Side-chain swaps in a nanobody against a CoA-binding protein

The target was a CoA-binding protein from the Terrabacteria group.

Target sequence: MANAIAVIGASSNPRKYGNIALKAWRETPWTVYAVNPREDEIEGTPAYDSVLDIPGEVDFATLYVPPRVGFEVADEVIEKGVGAVYLNPGTESPELRRKLEDAGIEVIEACSIIASRQFR

Starting nanobody, numbered sequentially along the chain: EVQLVESGGGLVQAGGSLRLSCAASGSISRIYPMGWYRQAPGKQRVVVASIYRRGITYYSNSVKGRFTISRDNAKNTVYLQMNSLKPEDTAVYYCWLFAEGDVSYWGQGTQVTVSS

Predicted complex (target, then binder):
Amino acid sequence: MANAIAVIGASSNPRKYGNIALKAWRETPWTVYAVNPREDEIEGTPAYDSVLDIPGEVDFATLYVPPRVGFEVADEVIEKGVGAVYLNPGTESPELRRKLEDAGIEVIEACSIIASRQFR
Amino acid sequence: EVQLVESGGGLVQAGGSLRLSCAASGSISRIYPMGWYRQAPGKQRVVVASIYRRGITYYSNSVKGRFTISRDNAKNTVYLQMNSLKPEDTAVYYCWLFAEGDVSYWGQGTQVTVSS
């Protein structure tokens, strides 16, 4: 089974980190899913309304959403059974980290764009 | 600071097996994905396999199905079981980990040579 990552808060705006991250991970062998309920398509691929709508398993999620949205997204990530979550700089909070960790999800407080380079 | 010590390399005939191990020491409060890269002569260092603390794995396509990565979190040790070895697997194998804060640590490397 191929490794998969969901970019939650993906964007069609090339100046936003959600767009940069989508492109960076697509340069790896990973399957990359875009999640943004406000867009139908991003960079030539479908955008899912929720991580729950993605077919199959998702190993990583990387979050590019405001903190208040992050708590709602966390419930969906937990329900999906995502194995690990990147909390990018500016998205992290102790409460969100604890919520994810209590549900058995590995939390990685690091930039997922930099992390993607390890798979190239 | 983190130090990585590899062992288990050597010379083996094609079709054989080797088991690499790497022990990490130093700062233990961080969550660290660990893994292996390799560098063949004249080529770039490339990822072989990695494993996250809760067991998510990644394998490059060239080793999928032949190599198995595992991790003992209590010992901060990562292992690479290499089966069905081919001459193309000949390389220096480097233990690696990625720390929060975007820092990578590397071992000194161990030579694996697969003869036909």

All structures and binding outcomes described here were computed rather than measured.

The first variant carried D102P in the nanobody's CDR3, and predicted affinity fell sharply. Asp102 had hydrogen-bonded to the backbone of target Cys111 and rested against Ile114. With proline, the model found no reliable placement for the nanobody. Proline has no polar side chain to make that bond and also restricts the backbone, either of which could have hurt.

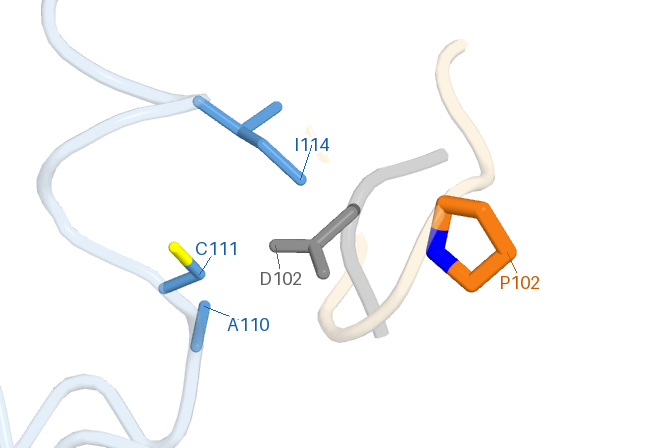
D102P overlaid on the earlier pose, with the old side chain in gray, the new one in orange, and target Ala110, Cys111 and Ile114 in blue. These views use one predicted model apiece and draw its polar contacts as dashes; the discussion ignores those that don't recur across predictions.

W96F, also in CDR3, made the nanobody less likely to bind, by the model. Trp96 had lain against target Gln118, while the phenylalanine variant had no dependable pose. The smaller ring probably covered the glutamine less well than the broad indole did.

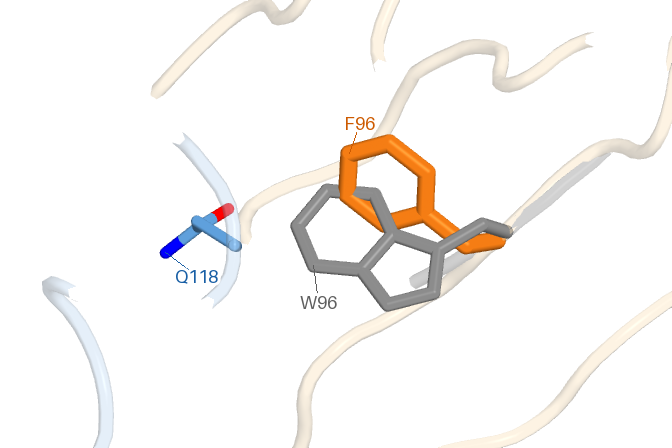
W96F superimposed on the earlier pose, beside target Gln118.

In CDR2, R54Y was predicted to destabilize the complex severely. Arg54 had touched target Gly104 and Glu106, hydrogen-bonding to the glycine's backbone and, through its own backbone, to the glutamate. The variant could not be placed with confidence. A rigid aromatic ring may have fitted poorly where a more flexible chain had lain.

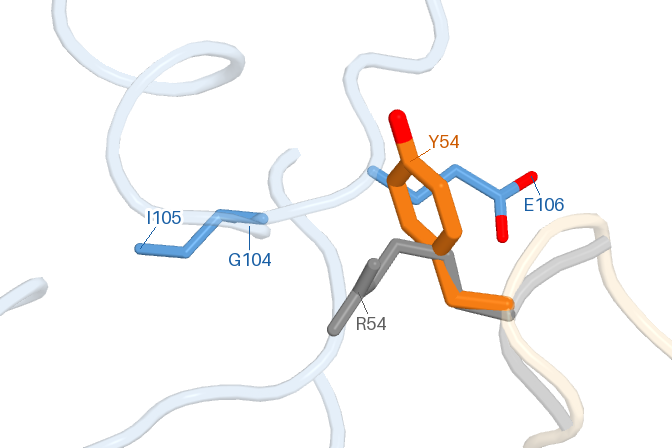
R54Y with target Gly104, Ile105 and Glu106.

With Y58F in CDR2, predicted affinity rose, and this variant replaced the starting design as the incumbent. Tyr58 had sat against target Asn3, Trp30 and Phe119. Phe58 kept the aromatic neighbors and met Pro29 in place of Asn3, while the nanobody's Phe98 picked up target Ile114. Removing the hydroxyl plausibly let the ring settle better into a largely nonpolar patch.

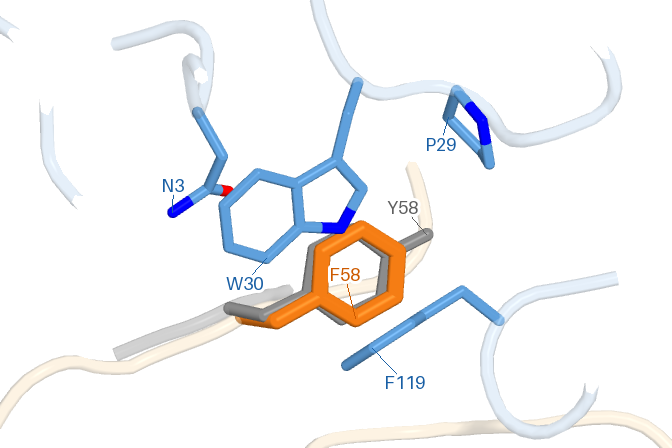
Y58F among target Asn3, Pro29, Trp30 and Phe119.

Added to that incumbent, the CDR2 swap I56R left the design far less likely to bind, by the model. Ile56 had nestled against target Asp59, Phe60, Gly83 and Ala84. Although arginine could in principle pair with the aspartate, no trustworthy pose emerged. In this background, losing compact hydrophobic packing or adding a positive charge near the nanobody's own Arg54 may have been costly.

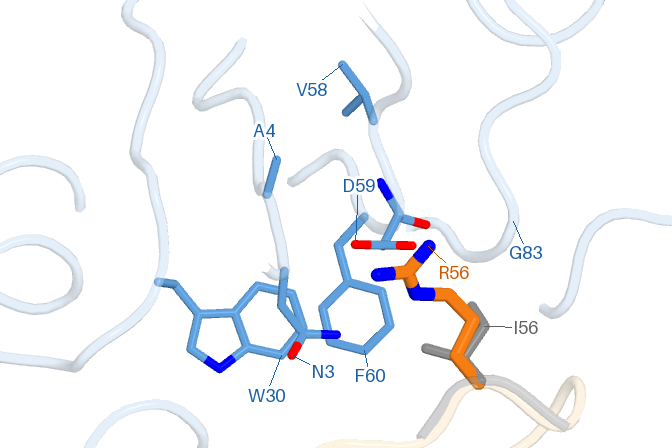
I56R laid onto the earlier pose, near target residues including Asp59, Phe60 and Gly83.

D102P was then made with Phe58 present, and it was predicted to destabilize the complex greatly. The incumbent's Asp102 had contacted target Cys111 and Ile114 and bonded to the cysteine's backbone. Proline again left the binding geometry unresolved, so the gain in CDR2 had not made this CDR3 swap tolerable.

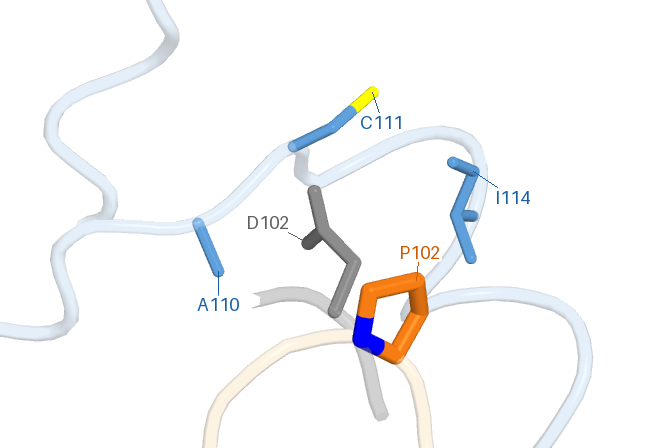
D102P next to target Ala110, Cys111 and Ile114.

Y52L, in CDR2, brought a steep fall in predicted affinity. Tyr52 had been surrounded by target Phe60, Glu106, Ile108 and Phe119, and had hydrogen-bonded to Tyr86. No convincing complex was obtained with leucine. It retained hydrophobic character, but presumably could replace neither the ring's reach across the target's strands nor the bond from its hydroxyl.

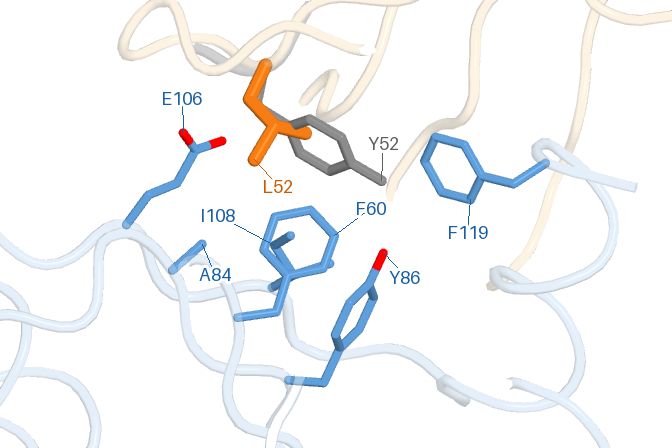
Y52L facing target Phe60, Tyr86, Glu106, Ile108 and Phe119.

The next variant, S50K in CDR2, was much less likely to bind, by the model. Ser50 had only grazed target Phe119, yet lysine left the nanobody without a credible pose. Light contact need not mean spare room, and a long, charged side chain may have crowded this aromatic part of the interface.

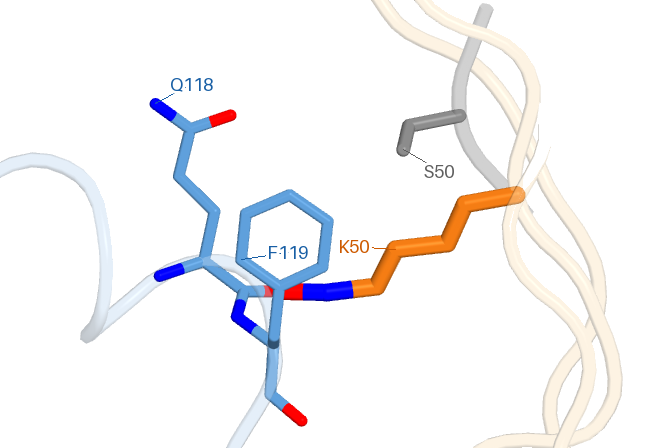
S50K near target Gln118 and Phe119.

After the swap F58V, predicted affinity dropped a long way. The CDR2 phenylalanine had lain against target Pro29, Trp30 and Phe119, and the valine variant could not be positioned reliably. Being nonpolar was apparently not enough here, as a short, branched side chain would struggle to span the patch that the ring had covered.

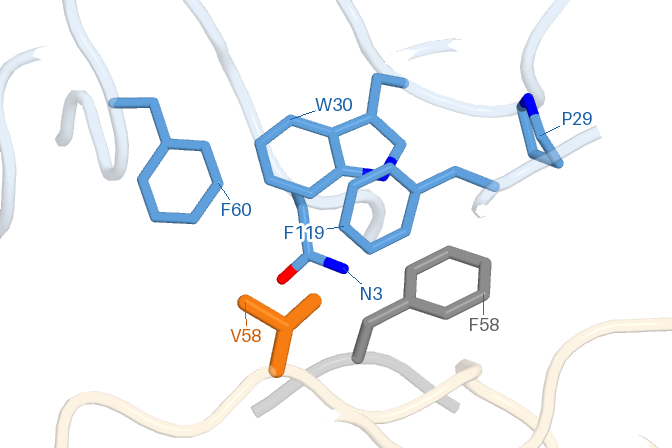
F58V with target Asn3, Pro29, Trp30, Phe60 and Phe119.

W96L in CDR3 was predicted to destabilize the complex strongly. Where tryptophan had pressed against target Gln118, leucine gave no pose worth interpreting. Together with the milder loss from phenylalanine in the starting design, this suggested that both the size and the flat aromatic face of Trp96 mattered.

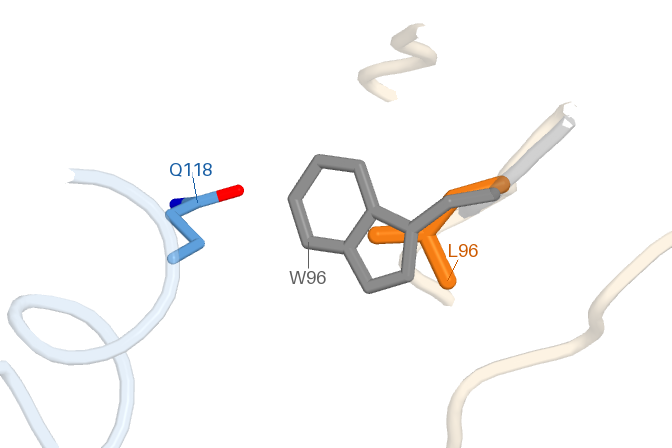
W96L beside target Gln118.

For I56T in CDR2, the model made binding far less likely. Isoleucine had fitted against target Asp59, Phe60, Gly83 and Ala84, whereas the variant's placement was uncertain. Threonine keeps the branched shape but is shorter and polar, so it probably offered too little nonpolar surface to the target's Phe60 and its neighbors.

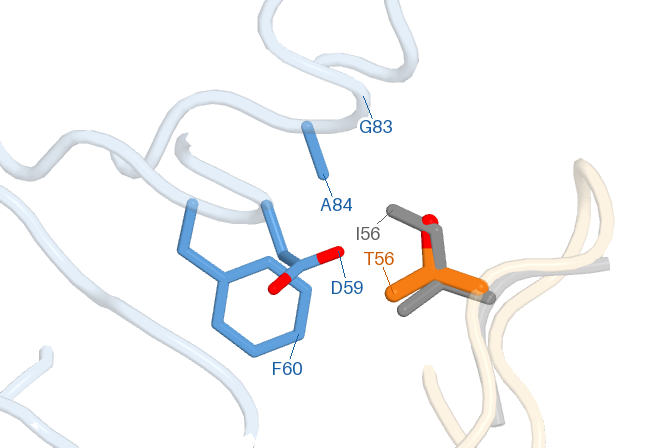
I56T alongside target Asp59, Phe60, Gly83 and Ala84.

In CDR1, Y32W lowered predicted affinity. Tyr32 had leaned on target Ile108 and hydrogen-bonded to the backbone of Glu109. Trp32 still reached Ile108 but no longer made the bond. The likely lesson was that a larger ring could not compensate for a hydroxyl well placed to meet the target's strand.

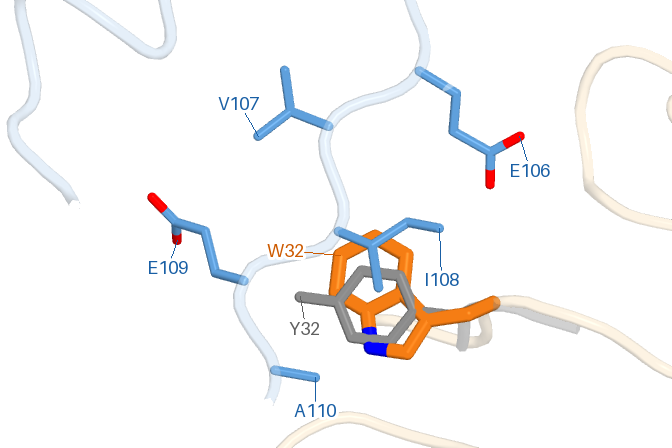
Y32W along the target segment from Glu106 to Ala110.

The neighboring CDR1 swap, P33N, was predicted to stabilize the complex greatly, and it joined Y58F in the incumbent. Pro33 had made no consistent contact, whereas Asn33 hydrogen-bonded to target Gln118. Elsewhere, nanobody Tyr52 lost its packing against target Glu106, nanobody Phe98 left target Ile114, and nanobody Glu100 approached the similarly charged target Glu109. The new bond, perhaps helped by freeing the backbone from proline, seemed to outweigh those changes.

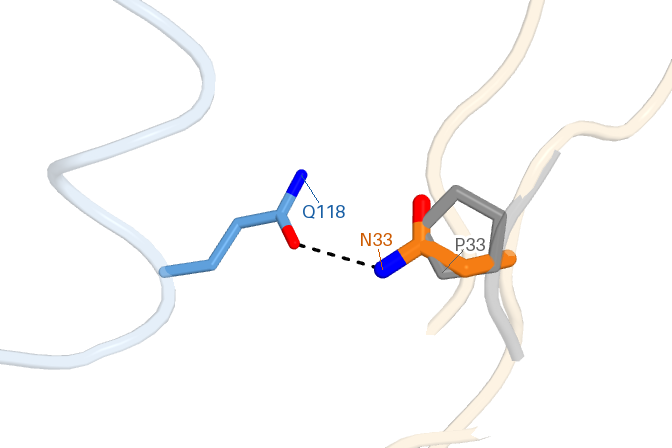
P33N with target Gln118.

R54L and I56R were made together in CDR2. Predicted affinity rose, and both were carried forward. Leu54 kept the backbone hydrogen bond and packing with target Glu106 but gave up Arg54's contacts with Gly104. Arg56 lay against target Phe60 and Gly83, without the contact Ile56 had made with Ala84. The close approach of nanobody Glu100 to target Glu109 also disappeared.

Neither swap could be credited alone. I56R had been very damaging earlier, and removing Arg54 may have made a positive charge at position 56 acceptable, with the arginine's hydrocarbon stem providing the packing. However, Asn33 had also arrived since then and could have changed what the interface tolerated.

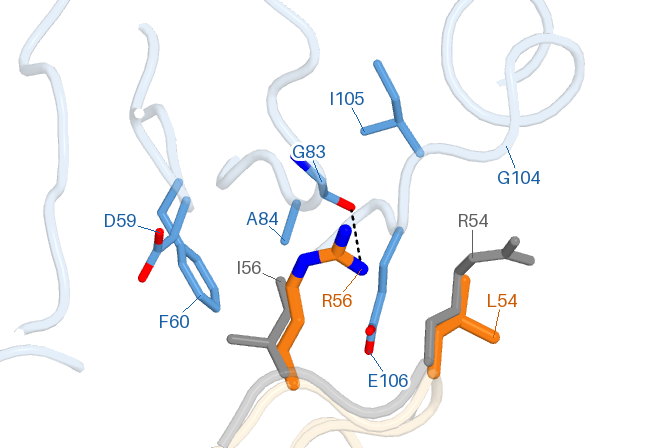
R54L and I56R with target residues including Phe60, Gly83, Gly104 and Glu106.

F58Y restored the original CDR2 tyrosine and made the design less likely to bind, by the model. Phe58 had been touching target Asn3, Pro29, Trp30 and Phe119, and Tyr58 kept all but Pro29. A new salt bridge between nanobody Arg56 and target Asp59 did not rescue the variant. In both backgrounds, then, the preferred ring was the one that lacked the hydroxyl and reached Pro29.

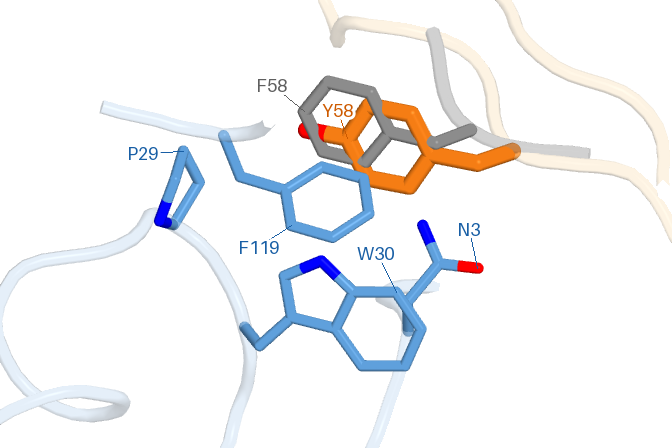
F58Y amid target Asn3, Pro29, Trp30 and Phe119.

Combining Y32W in CDR1 with D102L in CDR3 was predicted to destabilize the complex. Trp32 preserved the packing against target Ile108 and Glu109, and Leu102 that against Ala110 and Ile114, but the hydrogen bonds to the backbones of Glu109 and Cys111 were gone. Those losses apparently outweighed a new salt bridge from nanobody Arg56 to target Asp59 and a bond from framework Lys64 to the backbone of target Met1. Since Y32W had already hurt on its own, the leucine's share was unclear.

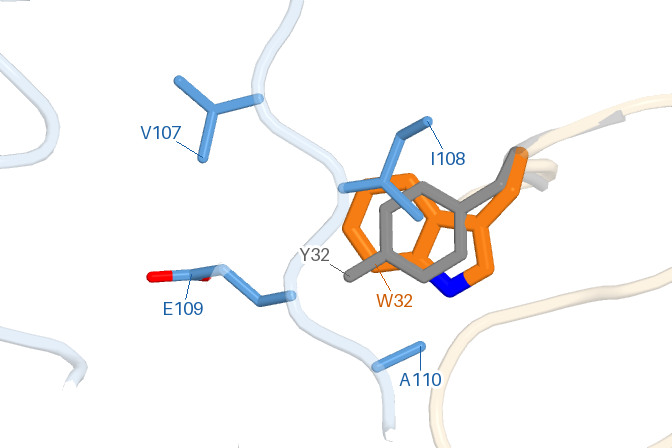
Y32W beside target Val107, Ile108, Glu109 and Ala110.

D102S in CDR3 left predicted affinity essentially unchanged, and the incumbent kept its aspartate. Ser102 no longer touched target Ala110, but it still bonded to the backbone of Cys111 and contacted Ile114. This suggested that the position needed a small hydrogen-bonding group more than a negative charge.

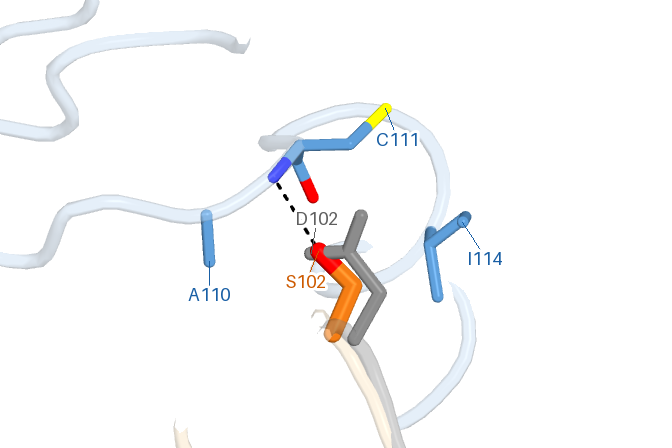
D102S near target Ala110, Cys111 and Ile114.

With D102R at the same position, predicted affinity fell. Arg102 lay against target Pro89, abandoning Ala110, Ile114 and the bond to Cys111. Nanobody Tyr32 also lost its packing against target Glu109, as did Phe98 against target Ala115. The nanobody's Glu100 gained a salt bridge to target Arg97 but came close to the negative Glu109. The long side chain probably could not fit the aspartate's site and shifted the surrounding contacts.

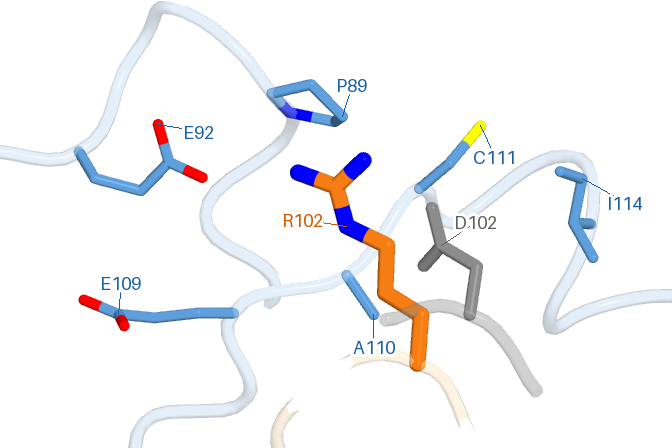
D102R with target Pro89, Glu109, Ala110, Cys111 and Ile114.

The best design overall carried P33N, R54L, I56R and Y58F. By the model, it was far more likely to bind than the starting nanobody, and its interface was predicted with confidence.

Final sequence: EVQLVESGGGLVQAGGSLRLSCAASGSISRIYNMGWYRQAPGKQRVVVASIYRLGRTFYSNSVKGRFTISRDNAKNTVYLQMNSLKPEDTAVYYCWLFAEGDVSYWGQGTQVTVSS

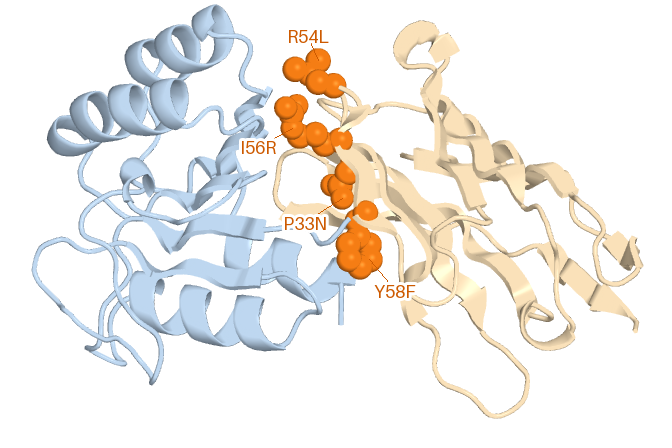
The whole final complex, with the target in pale blue, the nanobody in pale orange and the side chains that differ from the start as orange spheres.

Taken together, the predictions favored aromatic CDR2 side chains on the target's nonpolar surface. Nanobody position 58 did best with phenylalanine against target Pro29, Trp30 and Phe119, and position 52 with tyrosine, covering target Phe60 and Ile108 while bonding to Tyr86. Leu54 and Arg56 were favored as a pair, in a design that already had Asn33. Backbone hydrogen bonds from nanobody Arg53 and Leu54 to target Glu106, and from Thr57 to target Asn3, also tied this loop down.

The target's helical Gln118 was another focus, hydrogen-bonded by the nanobody's Asn33 and framework Tyr37 and flanked by its Trp96 and Phe98. Here the model preferred a polar amide at 33 and a full indole at 96. It also favored side chains that bonded to the target's backbone: tyrosine at 32 for Glu109, and a small polar residue, aspartate or serine, at 102 for Cys111.

The predictions argued against shrinking the nanobody's rings at 52, 58 and 96, and against tryptophan at 32, lysine at 50, tyrosine at 54, threonine at 56, and proline or arginine at 102. Arginine at 56 was disfavored without its accompanying swaps. Variants that gained a salt bridge while giving up close packing or hydrogen bonds to the target's backbone all fell in predicted affinity.